User: How can a helical binder cover a site where oily and aromatic side chains lie among acidic groups and exposed loop backbone? The target is a membrane-bound lysozyme inhibitor of c-type lysozyme from Pseudomonadota, and the binder is a 79-residue minibinder.

Target: MRQMRQSRARSEGGAALLWALTLVTAGPSVAAAPWPFEGVWDCEVGTFTFTGSDYDSGEAPMPIVDIAPEGDTFTLTFEDDYQLSLAMNPDGTMTWFSPVSGDSFLCRRTP

Starting binder: MDVDDLSEDEVEEIFRSNPRYRHHYKLFELMLRKQIRDGIAELEAAGEATPESIERVERRVRRRLIRRLRRTLRRLLAQ

This is the structural model for those sequences.
């Protein structure tokens, strides 16, 4: 069923654009989208939490000092040069890998 | 230091006592807890869980994870 929407009677393509100012609303602030790895994750051995600024494996937050994206993989560097590789998988899981220790976990986002 | 000459307890103590290795030790504890829990569940499913068999699982898992910590320590000291 076709809607009788006058999608903007700007059909005359014109210089009548001045009237288009009538619906300027104060929109919400546009926040940057979070990184794909942000969230609370069940990573086999425990719950790991990532924000845009911290990683917490259940003891204390570790500040993230650099995030280097390459496709769907993100290399995080921390204050003591510790690093993690976080690979976002097509099925919505995340592979957590430490090049420092060689440990790897498959993580599932918690609800 | 020769990492291969360290006892299992000495390897663990190096990671436990050094703040620089705090995250490495946290992961060791998490893996130890989970892998022992899984091993005991396997024994229970097979009807083989006894205090003795549980102790054997605990020792085997710990030894394996200490070997991983020893390898990590070699890597960290070689940097």
């Amino acid at each position: 069923m076709r809607q009788m929407r006058q999608s903007r009677a700007r059909s005359e393509g014109g210089a009548a654009l001045l009237w288009a100012l009538t619906l300027v609303t104060a929109g919400p602030s546009v926040a940057a989208a979070p990184w794909p790895f942000e969230g609370v994750w069940d990573c086999e051995v425990g719950t790991f939490t990532f924000t845009g600024s911290d990683y917490d494996s259940g003891e204390a937050p570790m500040p993230i000092v650099d995030i280097a994206p390459e496709g769907d993989t993100f290399t995080l560097t921390f204050e003591d040069d510790y690093q993690l590789s976080l690979a976002m998988n097509p099925d919505g899981t995340m592979t957590w890998f430490s090049p420092v220790s060689g440990d790897s976990f498959l993580c599932r986002r918690t609800p | 230091m020769d990492v291969d000459d360290l006892s299992e307890d000495e390897v663990e103590e190096i990671f436990r006592s050094n703040p620089r290795y705090r995250h490495h030790y946290k992961l060791f504890e998490l893996m130890l807890r989970k892998q022992i829990r899984d091993g005991i569940a396997e024994l229970e499913a097979a009807g083989e869980a006894t205090p003795e068999s549980i102790e054997r699982v605990e020792r085997r898992v710990r030894r394996r994870l200490i070997r991983r910590l020893r390898r990590t320590l070699r890597r960290l000291l070689a940097q």

Model: It has to bury nonpolar surface while leaving polar groups with partners or water. Its second and third helices face the target. All structures and binding outcomes here are computed, not measured.

User: The first step is L30N/L77Q. Binder Leu30 rests against target Val45 and Phe48, while Leu77 has no lasting contact. Is weaker binding predicted?

Model: Yes, much weaker binding is predicted. Asn30 keeps Val45 but loses Phe48, and binder Arg22 loses its salt bridge to target Glu59. An amide probably suits this oily patch poorly, though Gln77, still away from the target, could share the blame.

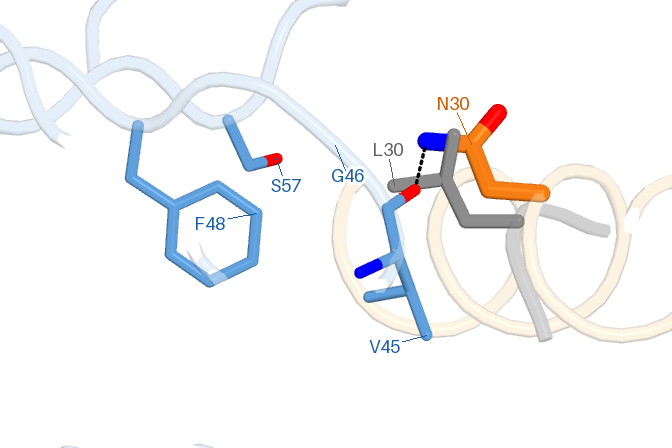
L30N near target Val45 and Phe48, with the old side chain gray, the new one orange and target residues blue. Dashes in these pictures mark polar contacts in a single prediction; the discussion ignores those that don't recur across predictions.

User: With L30R at that same spot, would the binder be expected to hold on more firmly?

Model: No, far less firmly, by prediction. No reliable bound arrangement emerges. A long, charged side chain is probably hard to accommodate against Val45 and Phe48.

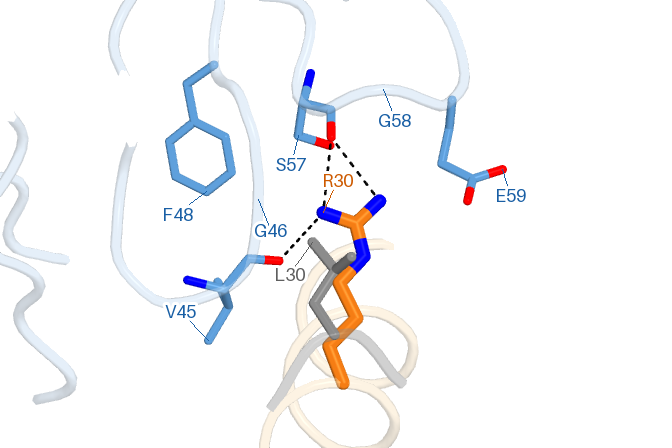
L30R with target Val45, Phe48 and Glu59.

User: D5A/R37E changes a binder loop residue and one in the second helix, neither in steady touch with the target. Is it predicted to attach better?

Model: Yes, it is predicted to attach better, and becomes the best design so far. Neither new residue engages the target, and binder Lys34 loses contact with target Glu44, so the contacts do not explain the gain.

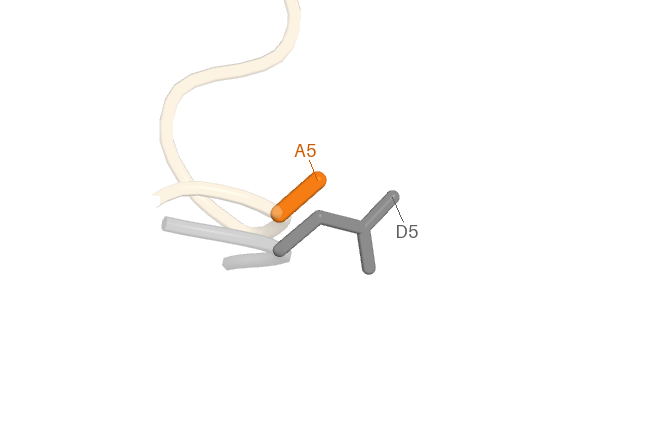
D5A, with no target residue close enough to draw.

User: Binder Met31, in the second helix, lies against target Asp103 and Phe105. Is M31F expected to bind less well than the best design so far?

Model: Yes, far weaker binding is expected, with no trustworthy placement of the binder. A rigid ring may not fit where flexible methionine does.

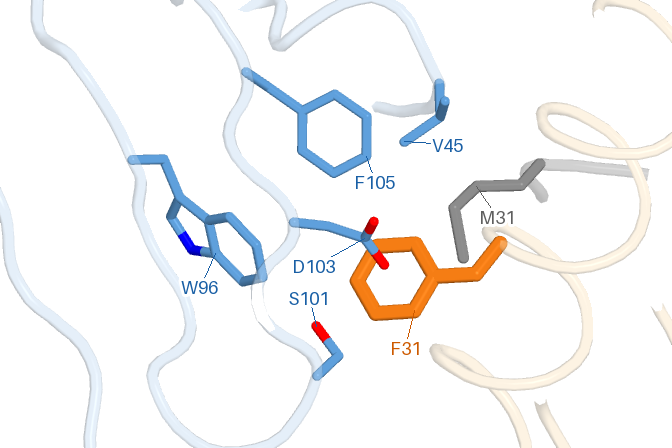
M31F with target Val45, Asp103 and Phe105.

User: In K26Q/T72V, binder Lys26 meets target Gly58 and Glu59, and Thr72, in the third helix, grazes Val100 and Ser101. Would the modelled hold be firmer?

Model: No, the modelled hold is about as firm as before, and neither replacement is kept. Gln26 only brushes the loop from Ser57 to Glu59, while Val72 settles against Ser101. A small loss and a small gain may cancel.

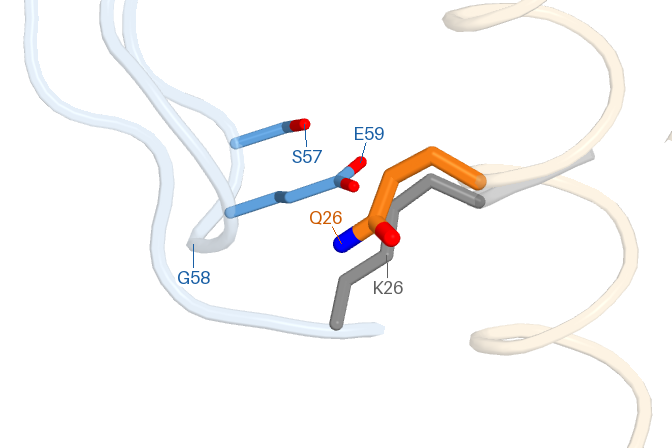
K26Q beside target Ser57, Gly58 and Glu59.

User: Binder Leu30 now leans mainly on target Val45. Does L30I improve predicted attachment?

Model: No, predicted attachment is far poorer, and the complex cannot be placed with confidence. Isoleucine is just as oily but branches nearer the backbone, which suggests that shape matters here.

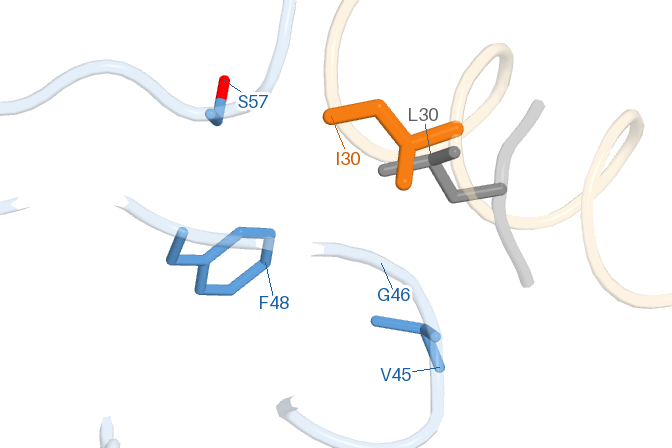
L30I with target Val45 and Phe48.

User: Binder Leu32, in the second helix, makes no regular contact. Is L32R expected to weaken binding?

Model: No, comparable binding is expected, and it is not carried forward. Arg32 also stays clear of the target, which probably explains the tolerance.

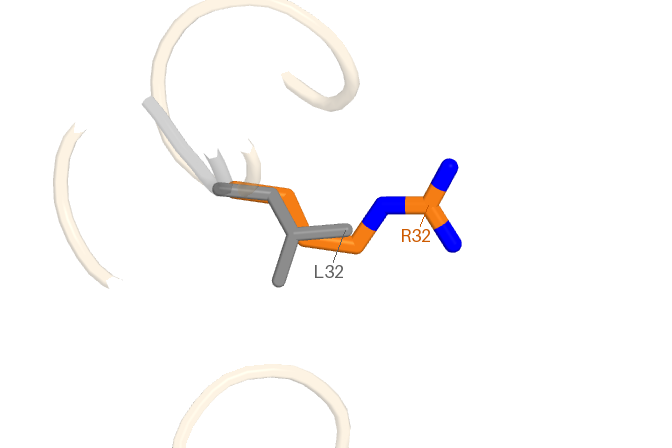
L32R, with no target residue near enough to show.

User: L30M/R75S alters the leucine on target Val45 and binder Arg75, in the third helix, which lies along Val100 and hydrogen-bonds to the backbone of Pro99 and Val100. Would that be predicted to grip more firmly?

Model: No, less firmly, as computed. Met30 reaches Val45, Gly46 and Phe48, and binder Met31 gains Val45, but Ser75 only skims Val100. Losing the backbone hydrogen bonds may outweigh the added packing, although the two effects cannot be separated.

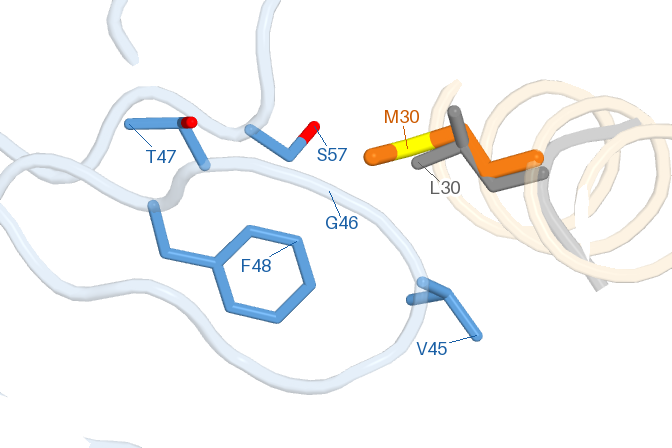
L30M with target Val45, Gly46 and Phe48.

User: Is the binder expected to attach better when L30A shortens that leucine on Val45?

Model: No, it is predicted to attach far less well. Ala30 hardly reaches Val45, and binder Lys34 trades Val45 for Glu44. A methyl group seems too small to cover the patch.

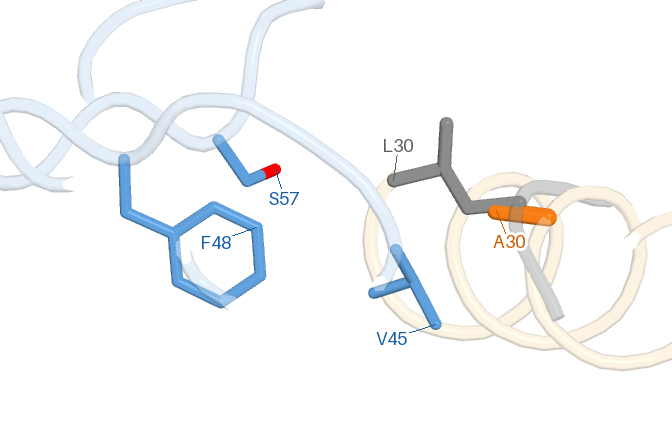
L30A with target Val45, Phe48 and Ser57.

User: Binder Glu29, in the second helix, has no steady partner on the target. Is weaker binding predicted for E29L?

Model: No, better binding is predicted, and E29L joins D5A/R37E in the best design so far. Leu29 has no partner either, so contacts give no explanation. It might steady the helix or remove a negative charge near an acidic surface.

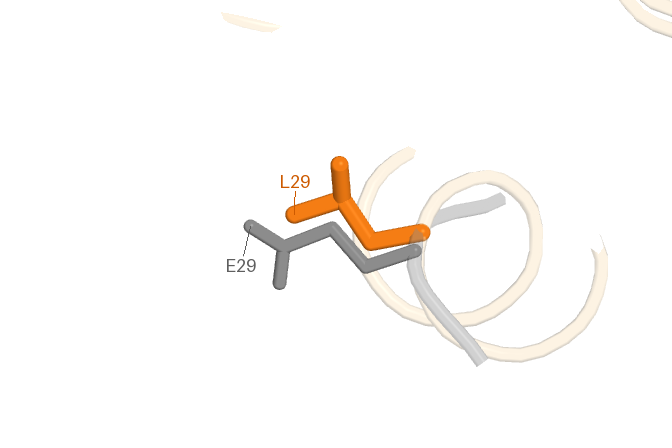
E29L, with no target residue within drawing range.

User: L30N/R75Y replaces the leucine on target Val45 and the arginine that touches Val100 and bonds to its backbone. Would the computed hold be firmer?

Model: No, the predicted hold is weaker. The binder shifts, with Tyr75 touching Asp81 and Val100 and bonding to the Asp81 backbone, while Asn30 just grazes Val45 and Ser57. Binder His24 gains a hydrogen bond to target Asp80, but binder His23 leaves Tyr55 and Tyr82. The new contacts apparently do not repay those lost.

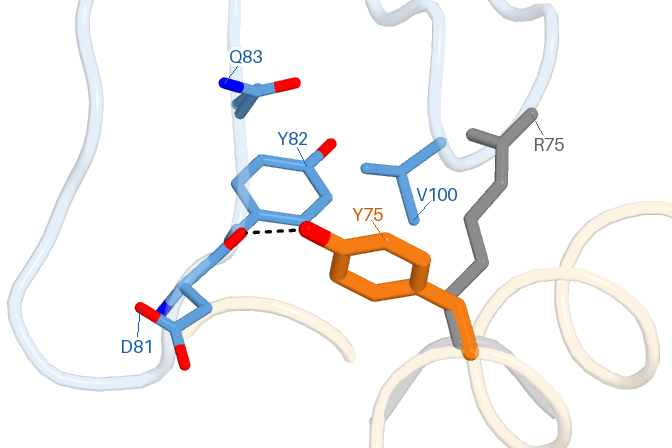
R75Y with target Asp81, Tyr82 and Val100, the old binder laid onto the new pose.

User: Does M31R, replacing the methionine against target Asp103 and Phe105, improve the modelled attachment?

Model: No, computed attachment is far worse. Arg31 forms a salt bridge with Asp103 and still meets Phe105, but binder Arg75 loses its hold on Val100. The new ion pair may not offset putting a charge beside an aromatic patch and disturbing the third helix's contacts.

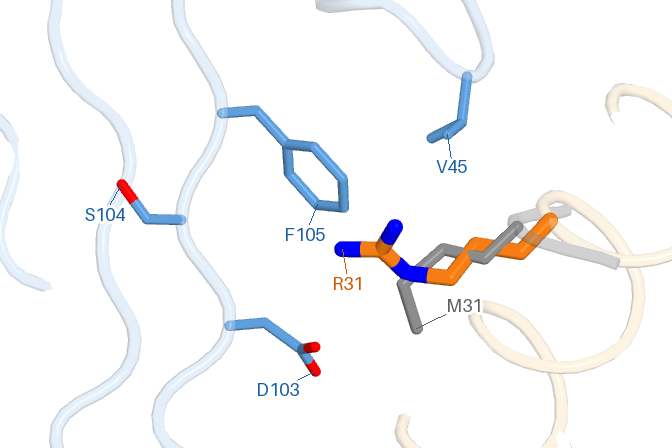
M31R with target Asp103 and Phe105.

User: R68Y/L76M changes the third helix, where binder Arg68 forms a salt bridge with target Asp103 and Leu76 touches Val100. Is it expected to bind less well?

Model: Yes, much weaker binding is expected, and no dependable complex emerges. Tyrosine cannot supply the salt bridge, a plausible cause, but Met76 may also contribute.

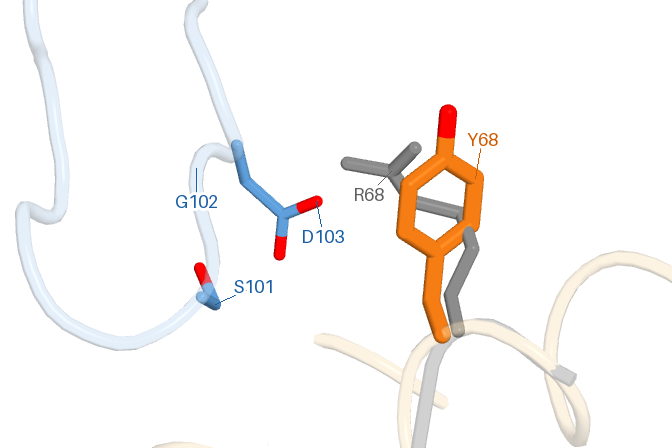
R68Y with target Ser101, Gly102 and Asp103, the variant laid onto the earlier design's pose.

User: Binder His23, in the second helix, hydrogen-bonds to target Tyr55 and nestles among Tyr55, Met62 and Tyr82. Would H23R be expected to hold more firmly?

Model: No, far less firmly in the prediction. Arg23 keeps Met62 and Tyr82 and forms a salt bridge with Asp80, but loses Tyr55. This niche seems to prefer a compact, hydrogen-bonding ring.

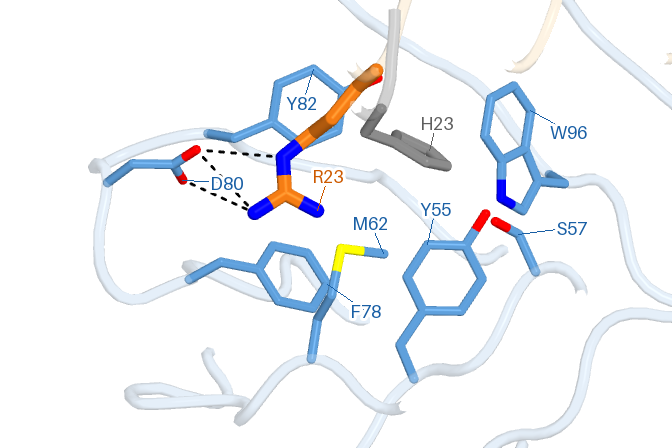
H23R with target Tyr55, Met62, Asp80 and Tyr82.

User: H23V/T72K replaces that histidine and the threonine grazing target Val100 and Ser101. Does computed attachment improve?

Model: No, it is predicted to be far poorer, with the binder's placement uncertain. Valine cannot make the Tyr55 hydrogen bond, which fits the H23R result, though Lys72 is not tested alone.

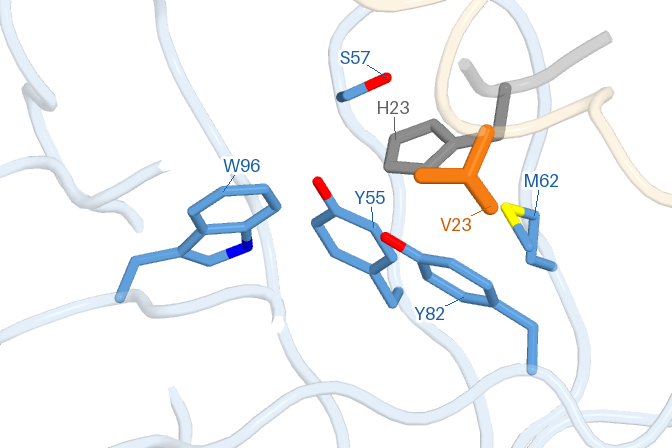
H23V with target Tyr55, Met62 and Tyr82.

User: In K26H/L32R, binder Lys26 now touches target Gly58, and Leu32 has no steady contact. Is weaker binding expected?

Model: No, better binding is expected, and both replacements are kept. His26 lies along Ser57, Gly58 and Glu59 and hydrogen-bonds to both the side chain and backbone of Ser57. Arg32 stays off the target and changes little alone in the earlier step, so the histidine is the likelier source of the gain.

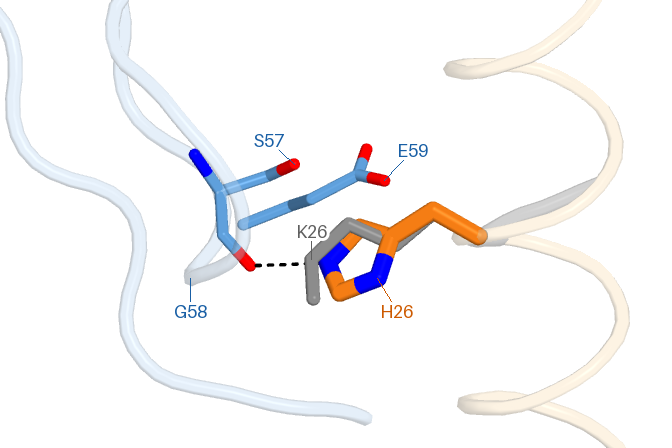
K26H beside target Ser57, Gly58 and Glu59.

User: Which design is best overall?

Model: The one carrying D5A/K26H/E29L/L32R/R37E. It is predicted to bind far better than the start, with a confidently modelled interface.

Final binder: MDVDALSEDEVEEIFRSNPRYRHHYHLFLLMRRKQIEDGIAELEAAGEATPESIERVERRVRRRLIRRLRRTLRRLLAQ

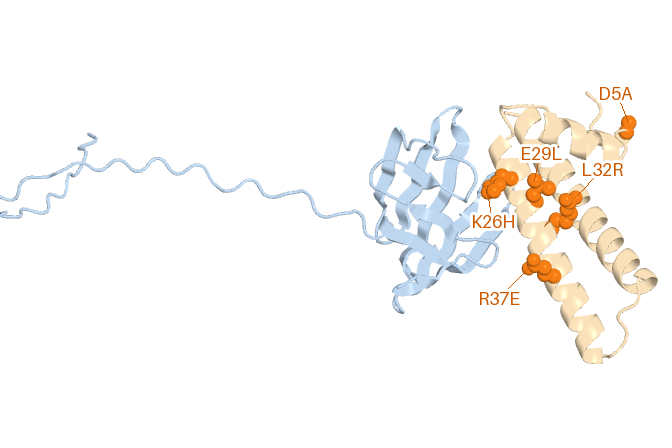
The final complex, with the target pale blue, the binder pale orange and side chains that differ from the start as orange spheres.

User: What does this target want from a binder?

Model: The predictions favor a nonpolar center on the second helix, with binder Leu30 on target Val45 and Phe48, and flexible Met31 on Asp103 and Phe105. Binder Leu27 also covers target Trp96, though no step tests it. Beside these, they favor compact hydrogen-bonding rings: His23 among the target's Tyr55, Met62 and Tyr82, and His26 at Ser57.

On the third helix, they favor keeping Arg68 paired with target Asp103 and Arg75 bonded to the Val100 backbone, although that evidence comes from paired replacements. Positions away from the interface leave more room for change.

They disfavor small, polar or beta-branched side chains at binder position 30, a rigid phenyl ring at 31, and arginine at 23, 30 or 31, even where it gains a salt bridge.